Designing a nanobody against an RNA-binding protein

The target was an RNA-binding protein from a Planctomycetota bacterium: MAGSNEISRRDGLTLAQAVKAAGLAETGGQGKFIIREGQIRVNGVPETKPGAQLKVGDRIAMDGEPEWIVTE

The starting nanobody, numbered sequentially along its chain, was: QVQLVESGGGVVQPGRSLRLSCAASGSTFGIIRMGWYRQAPGKQRELVASISGSGSSTNYADSVKGRFTISRDNSKNTMYLQMNSLKPEDTAVYYCYAYQLLQSGGTYTGLKRYWGQGTQVTVSS

All structures were computed, and every binding outcome was predicted from them rather than measured.

1. Two changes were made to the binder, G30N and Y99F, and the predicted outcome for binding was an improvement. In CDR3, Tyr99 had rested on target Met62 and hydrogen-bonded to the Asp63 backbone. Phe99 gave up that bond but reached target Ile34 and Gln39 as well as Met62, suggesting that this largely nonpolar patch suited a plain ring. Position 30, in CDR1, made no lasting contact before or after, although its effect could not be separated. Both changes were kept, and this design became the reference.

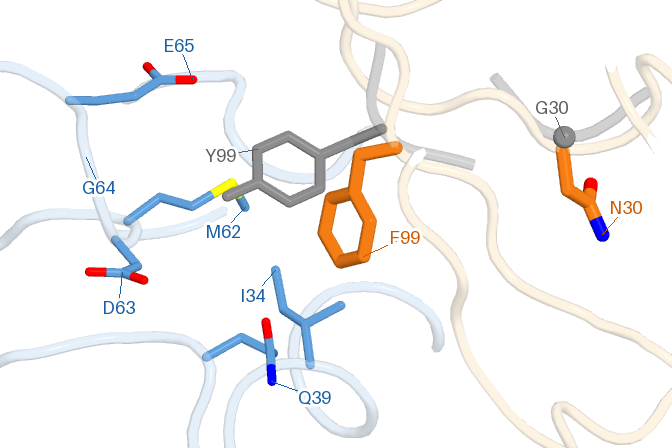
Y99F and G30N are shown with target Ile34, Gln39, Met62 and Asp63, with old side chains gray, new ones orange and target residues blue. Here and below, any dashes link polar atoms that lie close in one sampled model; the text counts only contacts that most of the models share.

2. One would expect the L101Y variant to bind more weakly than the reference. Leu101 in CDR3 lay against target Gln30, Phe33 and Ile34. Tyrosine kept these partners, touched target Ala25 and bonded to the Leu24 backbone. However, binder Arg33 traded its contacts with target Gly23 and Leu24 for a bond to Ala22, and binder Ser50 lost target Glu65. The larger ring may have shifted the neighboring interface unfavorably.

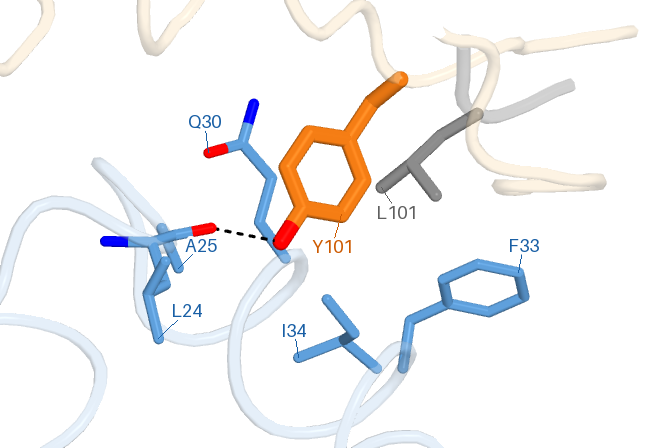
L101Y is shown with target Leu24, Ala25, Gln30, Phe33 and Ile34.

3. Under L111S, predicted affinity went up. Leu111 in CDR3 had pressed a nonpolar side chain against two polar target residues, Glu37 and Gln39. Serine hydrogen-bonded to both and added a bond from its backbone to Glu37, so a small hydroxyl group probably matched this surface better. The change joined G30N and Y99F in the reference.

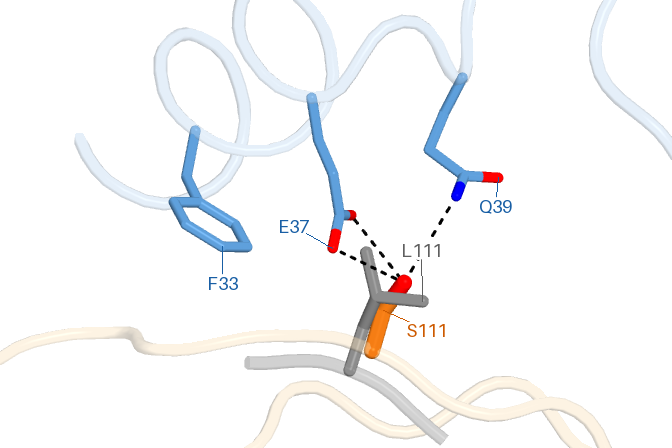
L111S is shown with target Phe33, Glu37 and Gln39.

4. The binder received R33K and F99L, and the computed outcome was a decline in binding. Lys33 in CDR1 reproduced the contacts of arginine, including the salt bridge to target Glu65. Leu99 only grazed target Gln39 and Met62, and both it and binder Leu101 lost target Ile34. Thinner packing seemed the likelier cause, though neither change was tested alone.

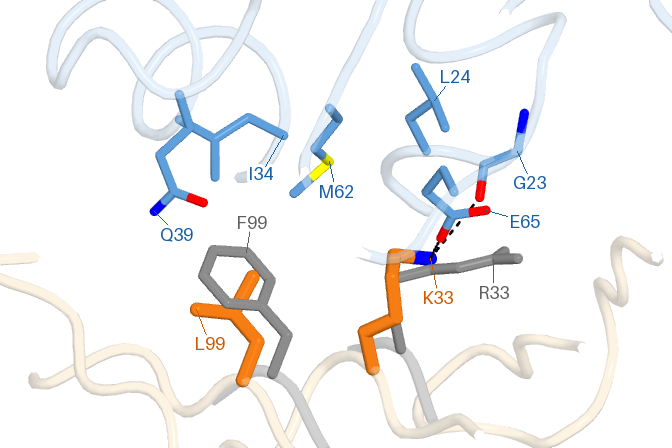
R33K and F99L are shown with target Gly23, Leu24, Ile34, Gln39, Met62 and Glu65.

5. The variant with S50N and Y97F was expected to bind about as tightly as the reference. Asn50 in CDR2 preserved serine's hydrogen bond to target Glu65. Phe97 in CDR3 lost the hydroxyl's bonds to target Gly64 and Glu65 but still leaned on Gly64, which suggested that the ring mattered more than its hydroxyl. The pair was not adopted.

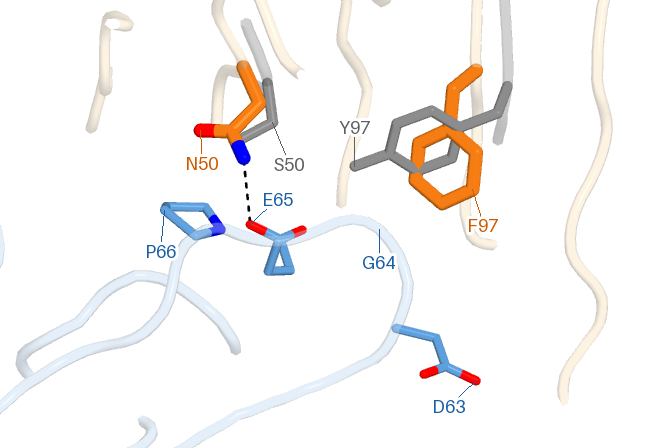
S50N and Y97F are shown with target Gly64, Glu65 and Pro66.

6. Under G110P, modeled affinity fell sharply. Gly110 in CDR3 had only brushed target Phe33 and Glu37, and proline still brushed Glu37, so the contacts did not explain the loss. Glycine allows backbone angles that other residues disfavor, and the loop may have needed that freedom.

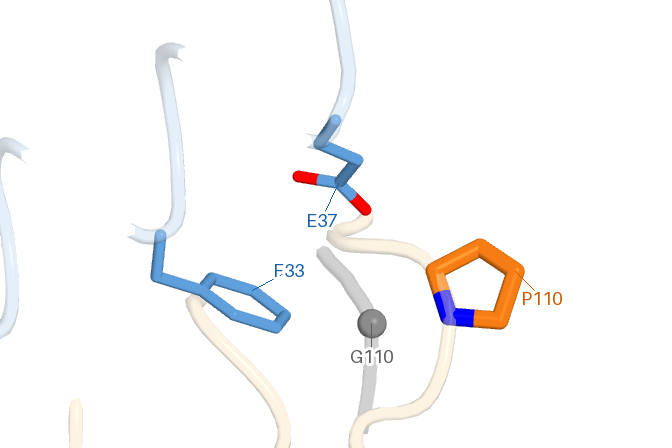
G110P is shown with target Phe33 and Glu37.

7. Two changes were made in CDR3, L101T and Y108D, and the predicted result was a large decline in binding. Leu101 had covered target Gln30, Phe33 and Ile34, and Tyr108 had covered Gln30 and Phe33. Each replacement retained only Phe33. Shorter, more polar side chains probably buried this helix face poorly, but their shares of the loss were unresolved.

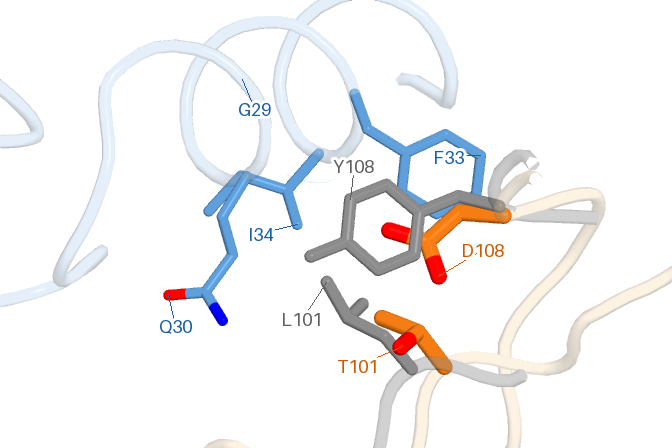
L101T and Y108D are shown with target Gln30, Phe33 and Ile34.

8. One would expect the variant with S56Y and Y97V to bind more weakly than the reference. Ser56 in CDR2 had hydrogen-bonded to target Glu26, and Tyr97 had engaged target Gly64 and Glu65. Neither replacement held a steady contact, and binder Tyr37 also stopped packing against Gly64. Since phenylalanine had been tolerated at 97, removing the ring plausibly contributed, as might the lost serine bond.

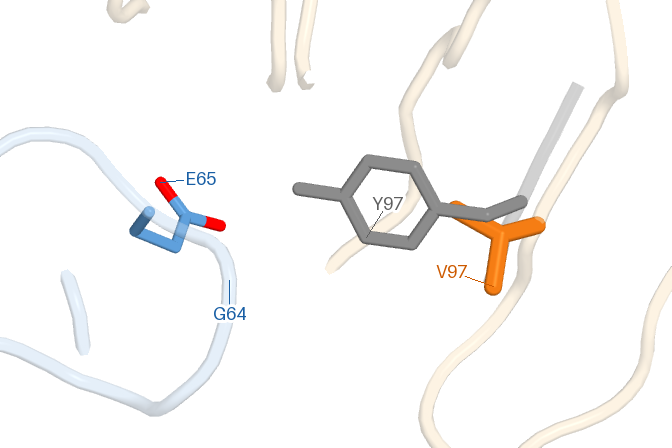
Y97V is shown with target Gly64 and Glu65.

9. Under S52E and F99S, predicted affinity dropped steeply. The binder could not be placed reliably on the target, so its new contacts were unknown. Ser52 in CDR2 had bonded to target Glu26, which a glutamate might repel, while serine at 99 was probably too small to cover target Ile34, Gln39 and Met62. Either or both could have been responsible.

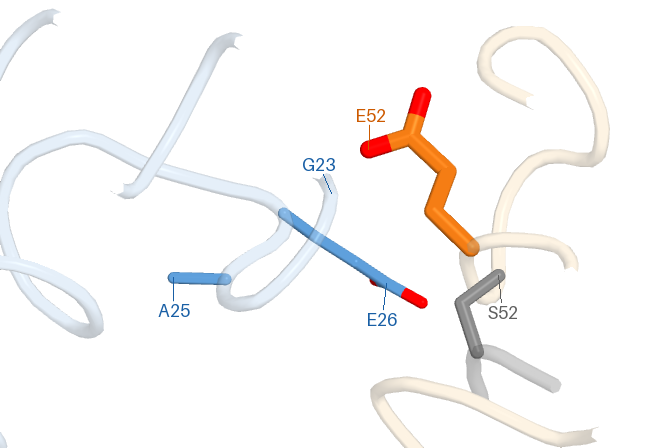
S52E is shown with target Gly23, Ala25 and Glu26.

10. The changes S50K and S52G were made in CDR2, and computed binding declined greatly. Lys50 replaced serine's hydrogen bond to target Glu65 with a salt bridge and reached the Ala22 backbone. Yet binder Leu47 and Asn59 both lost Glu65, and Gly52 scarcely met target Glu26, to which serine had bonded. Lysine may have crowded a site already served by binder Arg33, although the missing hydroxyl at 52 could also have mattered.

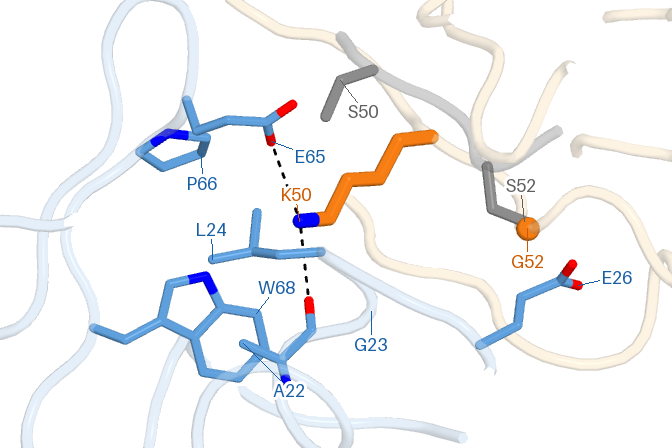
S50K and S52G are shown with target Ala22, Glu26 and Glu65.

11. The variant carrying G53K and T109D was expected to bind less tightly than the reference. Before and after, position 53 in CDR2 only skimmed target Glu26, and position 109 in CDR3 only skimmed target Phe33. Lysine formed no salt bridge with the nearby glutamate. The contacts left the decline unexplained.

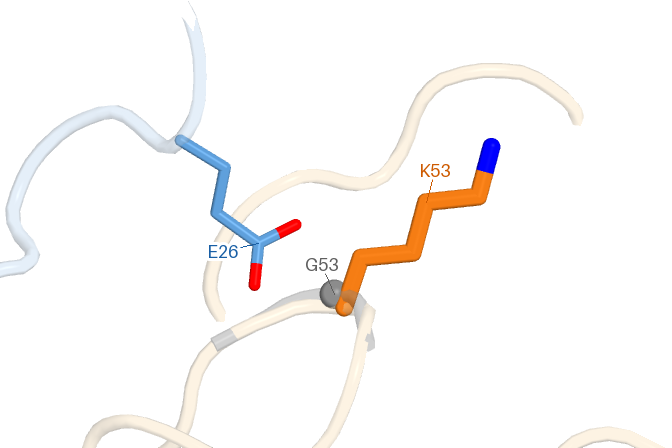
G53K is shown with target Glu26.

12. Under F99M and G110Y, modeled affinity went far down. Met99 kept target Gln39 and Met62 but, unlike phenylalanine, missed Ile34. Tyr110 made the same marginal contacts as glycine with target Phe33 and Glu37. The result fitted a preference for a ring at 99, for glycine at 110, or for both.

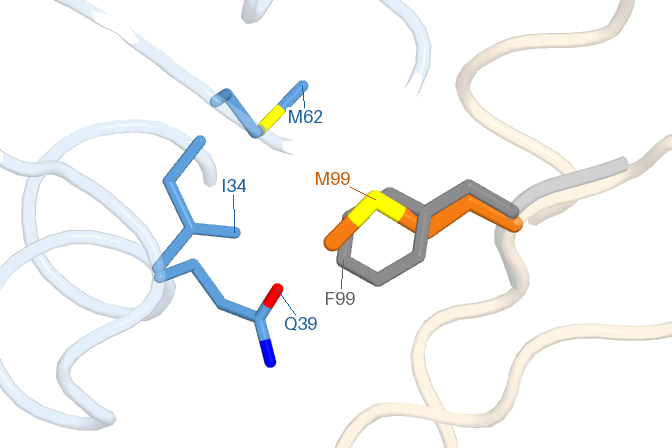
F99M is shown with target Ile34, Gln39 and Met62.

13. A single change, R113N, was made, and the predicted outcome was a decline in binding. Arg113 in CDR3 had lain against target Asp63 and hydrogen-bonded to its backbone and to target Gln39. Asparagine kept no stable contact. It can also donate hydrogen bonds, but was presumably too short to reach these partners.

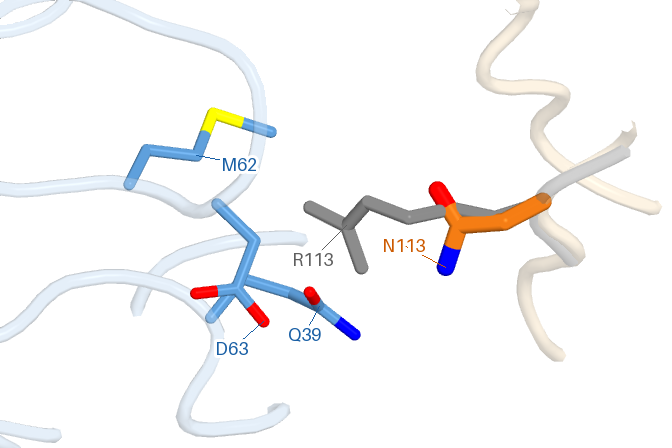
R113N is shown with target Gln39, Met62 and Asp63.

14. One would expect the variant with F99V and Y108S to bind far more weakly than the reference. The pair removed one ring from target Ile34, Gln39 and Met62 and another from target Gln30 and Phe33. No trustworthy arrangement of the complex emerged, so lost aromatic packing remained an inference that could not be assigned to either position.

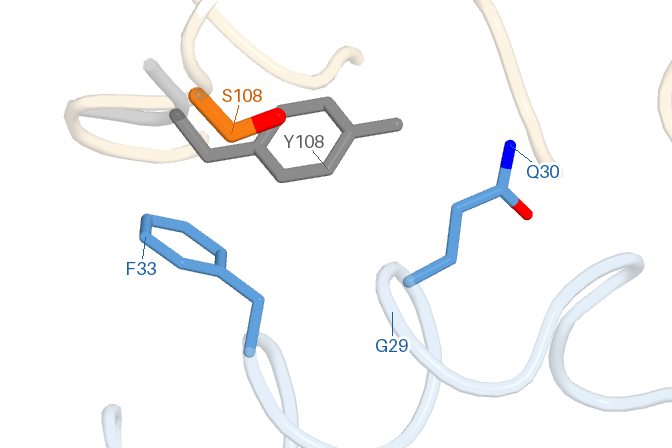
Y108S is shown with target Gly29, Gln30 and Phe33.

15. Under Y108F, predicted affinity held roughly steady. Phenylalanine retained tyrosine's packing against target Gln30 and Phe33 and also touched Gly29. The hydroxyl therefore appeared dispensable, while the earlier pairs containing aspartate or serine here were consistent with a need for the ring. The reference kept Tyr108.

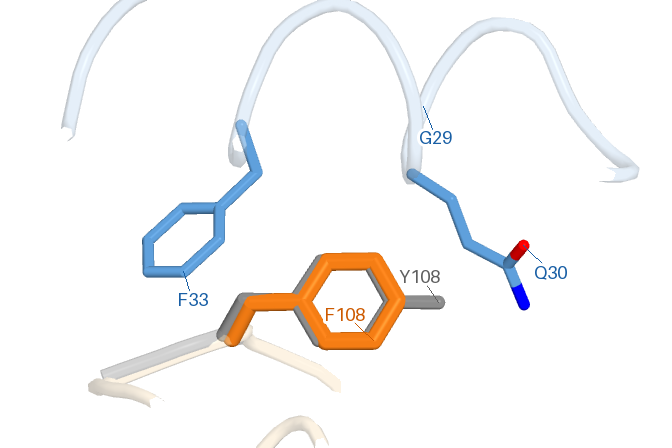
Y108F is shown with target Gly29, Gln30 and Phe33.

16. The binder received S111K, and the computed outcome was a large decline in binding. Lysine lay against target Glu37 and Gln39 and formed a salt bridge with Glu37, but serine's hydrogen bonds disappeared. Farther away, binder Tyr37 lost its hold on target Gly64. As with leucine, a larger side chain seemed to fit less well than serine, even with a complementary charge.

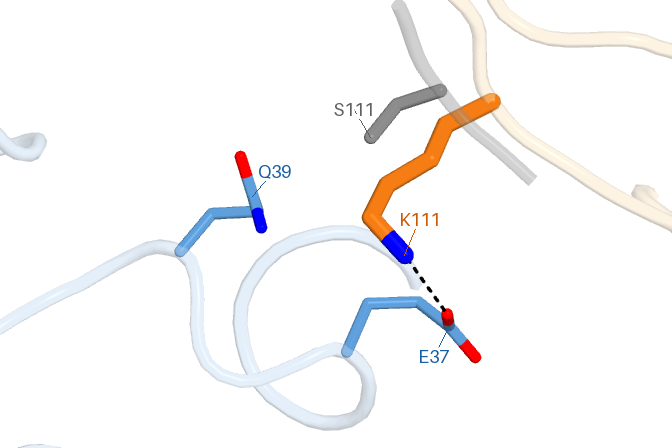
S111K is shown with target Glu37 and Gln39.

The best design was that of trial 3, which carried G30N, Y99F and L111S. Its interface was modeled with confidence, and it was predicted to bind far better than the starting nanobody.

Its sequence was: QVQLVESGGGVVQPGRSLRLSCAASGSTFNIIRMGWYRQAPGKQRELVASISGSGSSTNYADSVKGRFTISRDNSKNTMYLQMNSLKPEDTAVYYCYAFQLLQSGGTYTGSKRYWGQGTQVTVSS

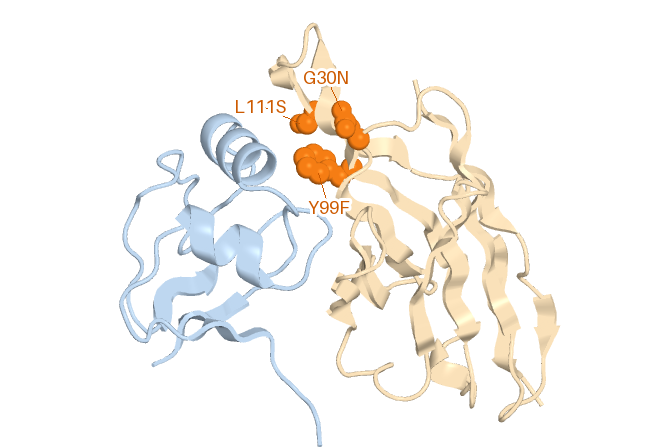
The final complex is shown with the target pale blue, the binder pale orange and the side chains from G30N, Y99F and L111S as orange spheres.

The predictions favored a binder that covered target Gln30, Phe33, Ile34 and Met62 with nonpolar CDR3 side chains: phenylalanine at 99, leucine at 101, and tyrosine or phenylalanine at 108. Beside this patch, they favored a small hydrogen-bonding serine at 111 for target Glu37 and Gln39, a long arginine at 113 for target Gln39 and Asp63, and glycine at 110.

Around target Gly64 and Glu65, the favored designs offered a positive charge at 33, an aromatic ring at 97 and a small, neutral polar residue at 50, supported by framework Tyr37 and Leu47. Binder serines at 52, 54 and 56 supplied hydrogen bonds to target Glu26. These preferences, like the one at 99, rested on paired changes or modeled contacts alone and were less certain.

The predictions argued against shrinking the nonpolar side chains, placing tyrosine at 101, replacing Gly110 or shortening Arg113. They also disfavored designs that exchanged a hydrogen-bonded serine for a long charged residue, even when a new salt bridge formed.